Designing a nanobody against an acylphosphatase

The target is the acylphosphatase from Candidatus Dependentiae: MNKCLKIQLTLEMKEGFLQSFIQHNARLFDLEGTAQFTSPDKLRVVVCGEKDLVDNFIDIIHKESLPSGITDIEIEPYIKDKDYRGVFRVIE

The starting nanobody, numbered sequentially along its chain: QVQLQESGGGLVQAGGSLRLSCAASGHTDSLLTMGWFRQAPGKEREFVGAIITFSGSTSYADSVKDRFTISRDNAKNTVYLEMNNLKPEDTAVYYCAASNRYSPRRIDSVPYAYWGQGTQVTVSS

Co-folded model of the target and the binder:
Amino acid sequence: MNKCLKIQLTLEMKEGFLQSFIQHNARLFDLEGTAQFTSPDKLRVVVCGEKDLVDNFIDIIHKESLPSGITDIEIEPYIKDKDYRGVFRVIE
Amino acid sequence: QVQLQESGGGLVQAGGSLRLSCAASGHTDSLLTMGWFRQAPGKEREFVGAIITFSGSTSYADSVKDRFTISRDNAKNTVYLEMNNLKPEDTAVYYCAASNRYSPRRIDSVPYAYWGQGTQVTVSS
Repeated sequence: MNKCLKIQLTLEMKEGFLQSFIQHNARLFDLEGTAQFTSPDKLRVVVCGEKDLVDNFIDIIHKESLPSGITDIEIEPYIKDKDYRGVFRVIE
Repeated sequence: QVQLQESGGGLVQAGGSLRLSCAASGHTDSLLTMGWFRQAPGKEREFVGAIITFSGSTSYADSVKDRFTISRDNAKNTVYLEMNNLKPEDTAVYYCAASNRYSPRRIDSVPYAYWGQGTQVTVSS
């Protein structure tokens, strides 16, 4: 069963490290999607994959939020409107 | 869609305990937050507490946090509200609510899209 989420992260510091951290964990859980800054302090993450693996991903992000410079998290369902072809990409 | 059904309300004496249940059915995999609200006669609905479906973490209103416990049974898609040391001011209709959103700083104000019909809890002195 596939599940897609949009995650809005509000940041204080460590922007480059955060993109690498997100990409690493998305790939670890076989998730497709994107990560992209929508403003200097907002990172938009889209992940799609198997329900339990998506849940594991958001649990890790939630658990690591304080040490990663994340000051706020907002998660909502995402309606997939393009084919990620099984790839998670960081968009610059 | 998600349907929520509360049970377990009733009449209890002050100092007593009561356990409410909320069974969720339908497209429950999308739910990120499940919680409890209550509304006393003539008052606005107020947040009681919530549980995060993917982590099991809980959050409570200050007025109840030493007395109420929220837990979840993932296998049954059921959330519980265990209420201890009940007081007359806890008398209210208790509503189960669920959201497909999560925002930890706004857990009491995320859009809760799904609501149960409510169950009456009456605490006599």

All structures and binding effects here are computed rather than measured, and may be mistaken.

Q: In the binder's CDR2, S55 only grazes the target's D59. What does the swap S55E do?

A: Predicted binding is unchanged, and the starting design remains the baseline. The glutamate hydrogen-bonds to the target's H62 but lies against the negatively charged D59, so attraction and repulsion may cancel.

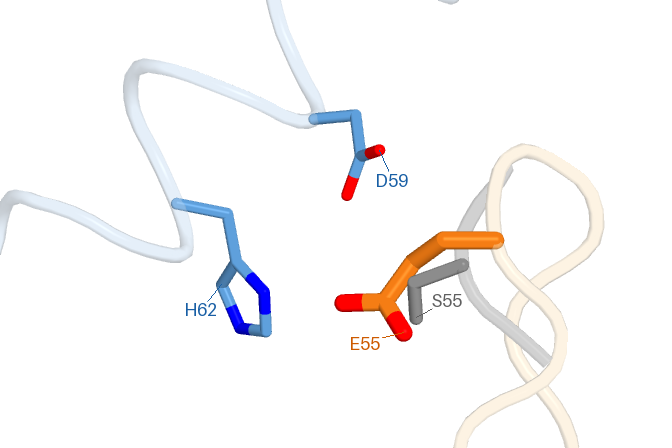
S55E beside the target's D59 and H62, with the old side chain gray, the new one orange and target residues blue. In every panel, a dashed line is a polar contact in that particular model; the discussion ignores those that don't recur across predictions.

Q: N100, in CDR3, rests against the target's P77. How does N100M fare?

A: It is predicted to be harmless, with no gain to keep. Methionine meets the same proline, and its greasier side chain seems to add nothing.

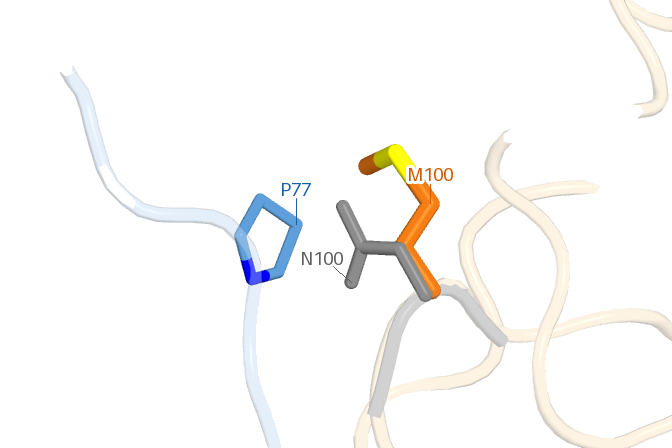
N100M with the target's P77.

Q: F54, in CDR2, lies against D55, I58, D59 and H62 on a target helix. What follows from F54Y?

A: Predicted affinity falls, and F54 stays. This candidate cannot be placed reliably on the target, so contacts offer no explanation. Possibly a hydroxyl at the ring's tip is poorly accommodated.

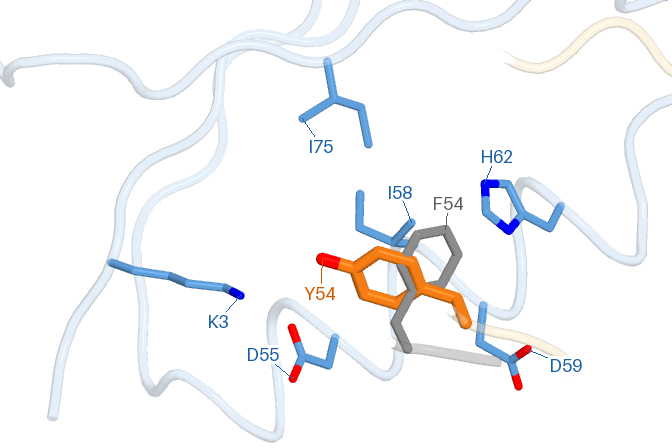
F54Y with the target's D55, I58, D59 and H62.

Q: CDR3's S103 brushes the target strand at D72, I73 and E74. What about S103R?

A: The swap is predicted to be harmful and is dropped. Its binding arrangement is uncertain. Although acidic neighbors might seem to invite arginine, the long side chain may crowd the loop.

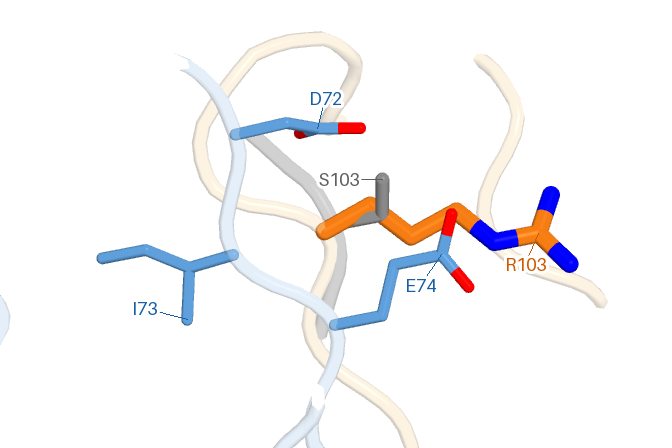
S103R, overlaid on the baseline pose, near the target's D72, I73 and E74.

Q: In CDR3, Y102 contacts the target's H62 and I75, hydrogen-bonding to H62 and pairing backbones with I75. R105 touches the target's T71 and hydrogen-bonds to its backbone. What happens with Y102F/R105Y?

A: Together they are predicted to destabilize the complex, and neither is kept. The binder shifts: F102 has no hydroxyl for H62 and pairs with the target's I73 instead, while Y105 meets L66 and T71 without the hydrogen bond. Either loss could be responsible.

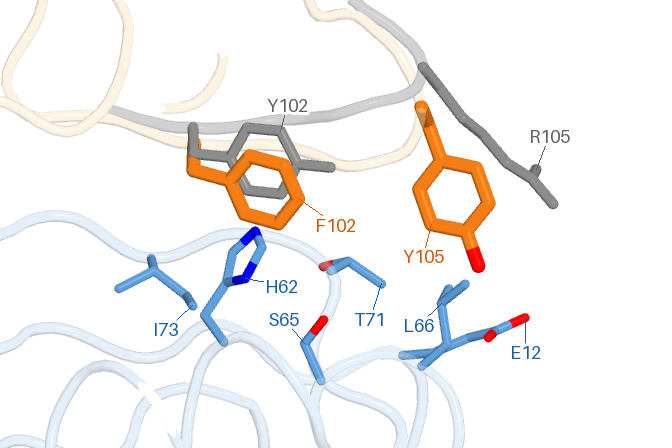
Y102F/R105Y, with the old binder overlaid on the new pose, near the target's H62, L66, T71 and I73.

Q: P104, also in CDR3, leans on the target's I73. Where does P104V lead?

A: Predicted affinity rises, and this candidate becomes the baseline. Valine touches the target's L66, D72 and I73 and forms a backbone hydrogen bond with I73. Proline has no backbone NH to donate, so the swap probably helps the loop pair with the strand while adding hydrophobic contact.

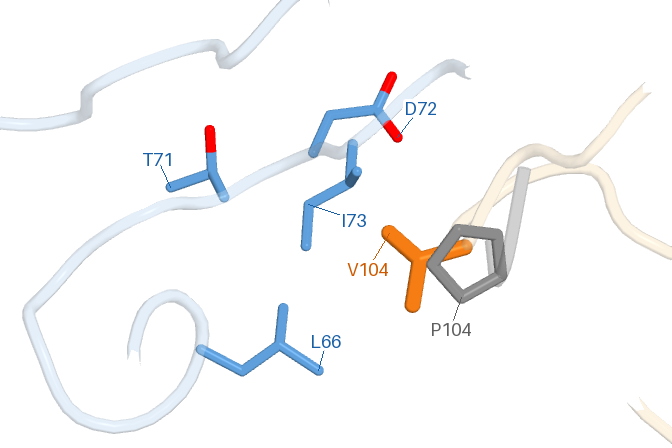
P104V with the target's L66, T71, D72 and I73.

Q: The binder's Y102 still holds the target's H62 by its side chain and I75 by its backbone. What is the effect of Y102I?

A: Predicted binding is greatly reduced, so tyrosine stays. Isoleucine only skims the target's I73, and both hydrogen bonds disappear. A short, branched side chain apparently cannot bridge helix and strand as tyrosine does.

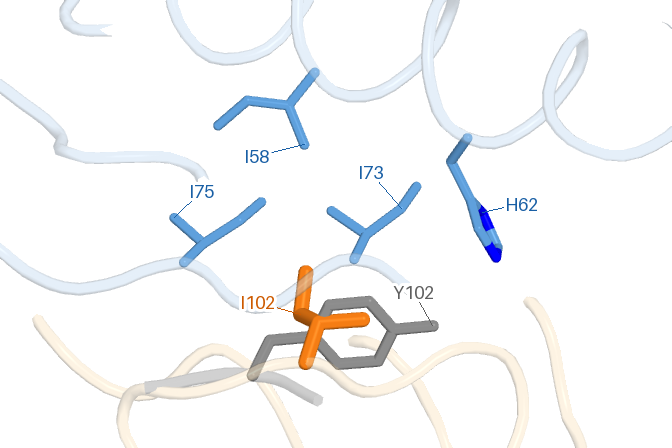
Y102I with the target's I58, H62, I73 and I75.

Q: The binder's S55 now lightly touches the target's D59 and H62. How does S55N compare?

A: Predicted affinity holds level, and serine is retained. Asparagine hydrogen-bonds to both residues without glutamate's charge conflict. Such bonds may merely replace those made with water.

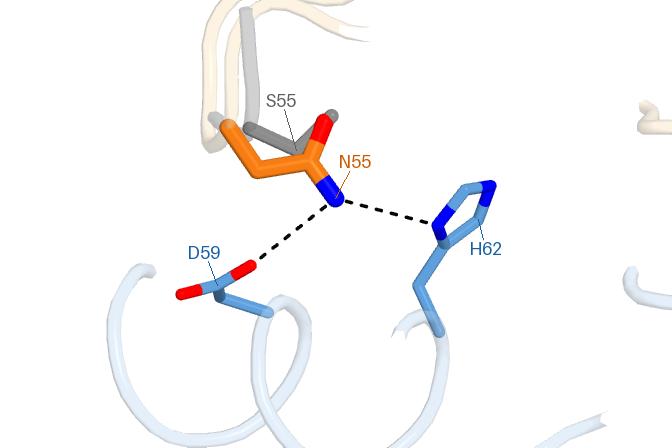
S55N with the target's D59 and H62.

Q: L32, in CDR1, contacts the target's I75, as does Y102, the binder's link to H62. What comes of L32S/Y102I?

A: The pair is predicted to be harmful and is set aside. Serine scarcely reaches I75, and the binder moves, with I102 touching H62 and pairing backbones with the target's I73. Y102I is unfavorable by itself, so the share owed to L32S is unclear.

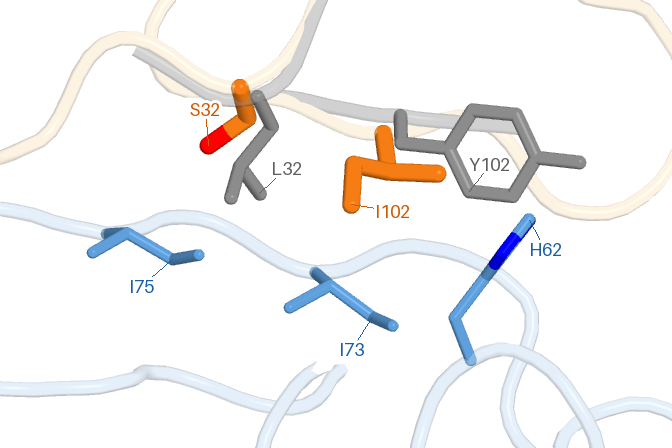
L32S/Y102I, with the old binder overlaid on the new pose, near the target's H62, I73 and I75.

Q: I52, in CDR2, makes only glancing contact with the target's H62. What does I52T do?

A: It is predicted to stabilize the complex and joins P104V in the baseline. Threonine has no persistent target contact, and the binder's F54 loses touch with the target's D59, so the contacts do not explain the gain. A smaller, more polar residue may suit the loop itself.

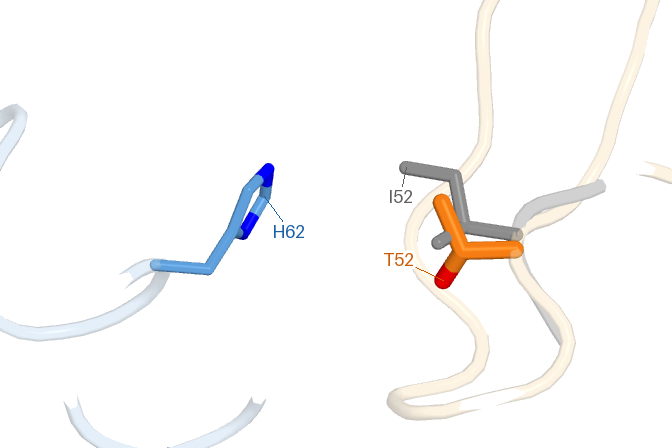
I52T with the target's H62.

Q: With T52 in place, the binder's Y102 keeps its bonds to the target's H62 and I75. How does Y102I fare in this setting?

A: Predicted affinity falls, and the baseline stands. The binder shifts, and isoleucine touches H62 without a hydrogen bond while its backbone pairs with the target's I73. This suggests that tyrosine helps set the loop's alignment along the strand.

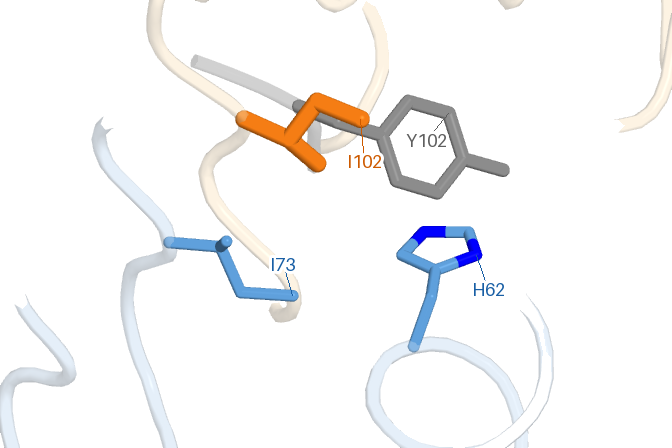
Y102I, with the old binder overlaid on the new pose, near the target's H62 and I73.

Q: The binder's S103 skirts the target's D72, I73 and E74, while V104 contacts I73 and bonds to its backbone. What about S103R/V104P?

A: This candidate is predicted to destabilize the complex severely and is discarded. In a shifted pose, arginine forms a salt bridge with D72, while proline meets the target's L66, I70 and T71 and loses the backbone bond. Both swaps probably contribute, since each residue has already compared poorly at its position.

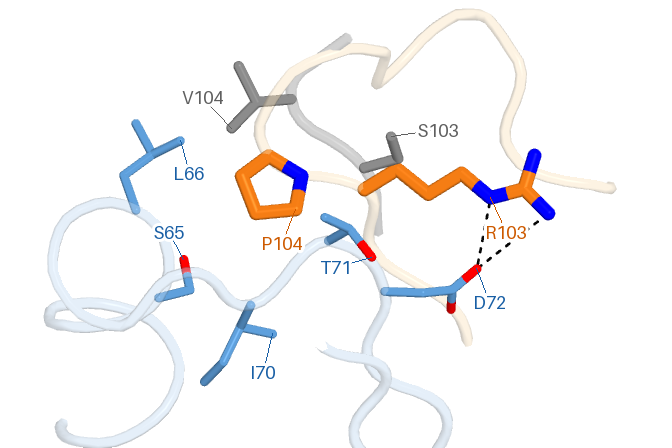
S103R/V104P, with the old binder overlaid on the new pose, near the target's L66, I70, T71 and D72.

Q: The binder's F54 now touches the target's D55, I58, H62 and I75, and CDR3's R101 forms a salt bridge with the target's E76. What follows from F54W/R101N?

A: Predicted binding is improved, and both swaps enter the baseline. Tryptophan covers D55, I58, D59 and H62, while asparagine touches E76 without a salt bridge. The binder's R106 also gains a salt bridge to the target's D72. The broader ring may fit the helix better, but neither swap is tested alone, so the credit cannot be divided.

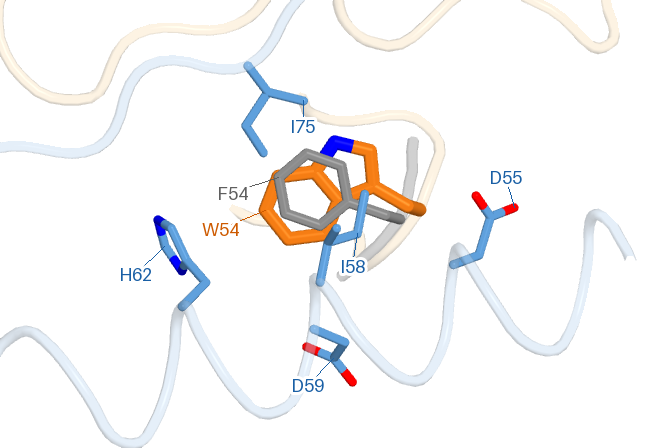
F54W with the target's D55, I58, D59, H62 and I75.

Q: The binder's N100 still sits against the target's P77. What does N100R bring?

A: It is predicted to be harmless but no improvement, so asparagine stays. Arginine keeps the same contact, as methionine did, suggesting a tolerant position.

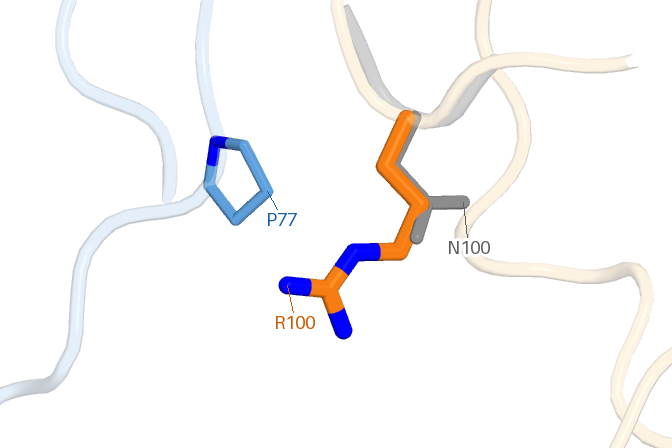
N100R with the target's P77.

Q: T33, in CDR1, has no lasting contact with the target. What happens with T33I?

A: Predicted binding is reduced, and threonine is kept. Isoleucine makes no steady contact either, though the binder's R106 loses its salt bridge to the target's D72. Any effect is probably indirect, perhaps through loop positioning.

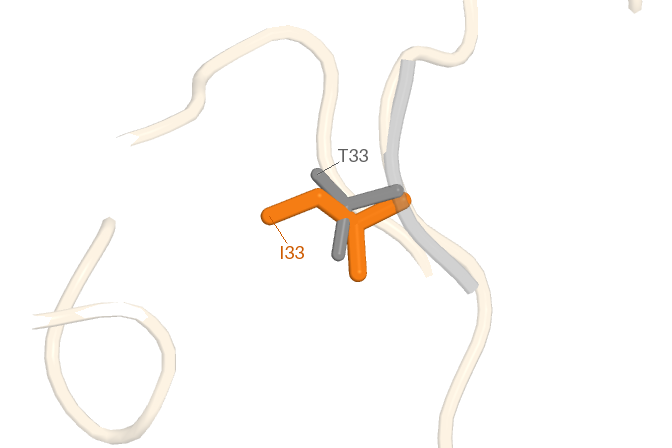
T33I, with no target residue close enough to draw.

Q: The binder's N100 touches the target's P77, and Y102 engages H62 and I75. How does N100R/Y102I turn out?

A: Predicted affinity falls sharply, and the baseline is retained. No dependable bound structure emerges. Since N100R alone is neutral and Y102I is repeatedly unfavorable, losing tyrosine is the likely cause.

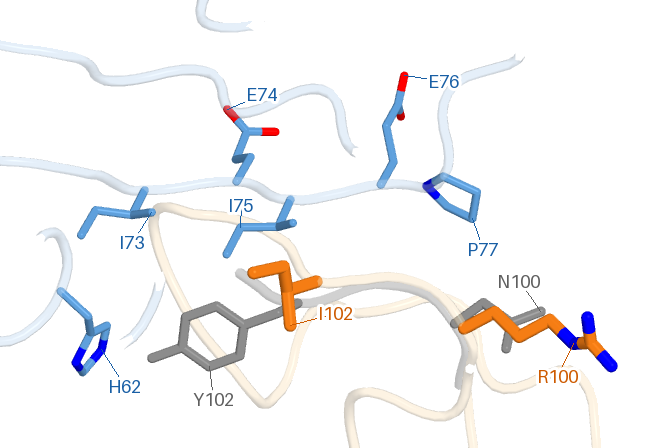
N100R/Y102I, overlaid on the baseline pose, near the target's H62, I73, I75 and P77.

The best design carries I52T/F54W/R101N/P104V. Its modelled interface is confident, and it is predicted to bind far better than the start: QVQLQESGGGLVQAGGSLRLSCAASGHTDSLLTMGWFRQAPGKEREFVGAITTWSGSTSYADSVKDRFTISRDNAKNTVYLEMNNLKPEDTAVYYCAASNNYSVRRIDSVPYAYWGQGTQVTVSS

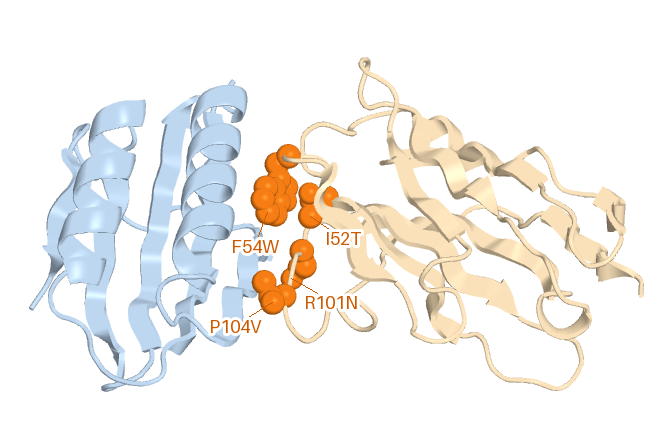
The final complex, with the target pale blue, the binder pale orange and the changed side chains as orange spheres.

The predictions favor a binder that grips the target's helix around I58 and H62 while pairing with its strand at I73 and I75. In the binder, that means tyrosine at 102 to bond with H62, and at 104 a hydrophobic residue with a free backbone NH, such as valine. Position 54 suits phenylalanine or tryptophan, the latter favored in company with N101. The binder's L32 covers the target's I75, and R106 complements the acidic D72 and E74, though neither is tested alone.

Threonine is preferred to isoleucine at binder positions 33 and 52, while 55 and 100 tolerate the swaps tried without gain. The predictions argue against isoleucine at 102, proline at 104, arginine at 103 and tyrosine at 54, and against assuming that an extra hydrogen bond or salt bridge makes a better binder.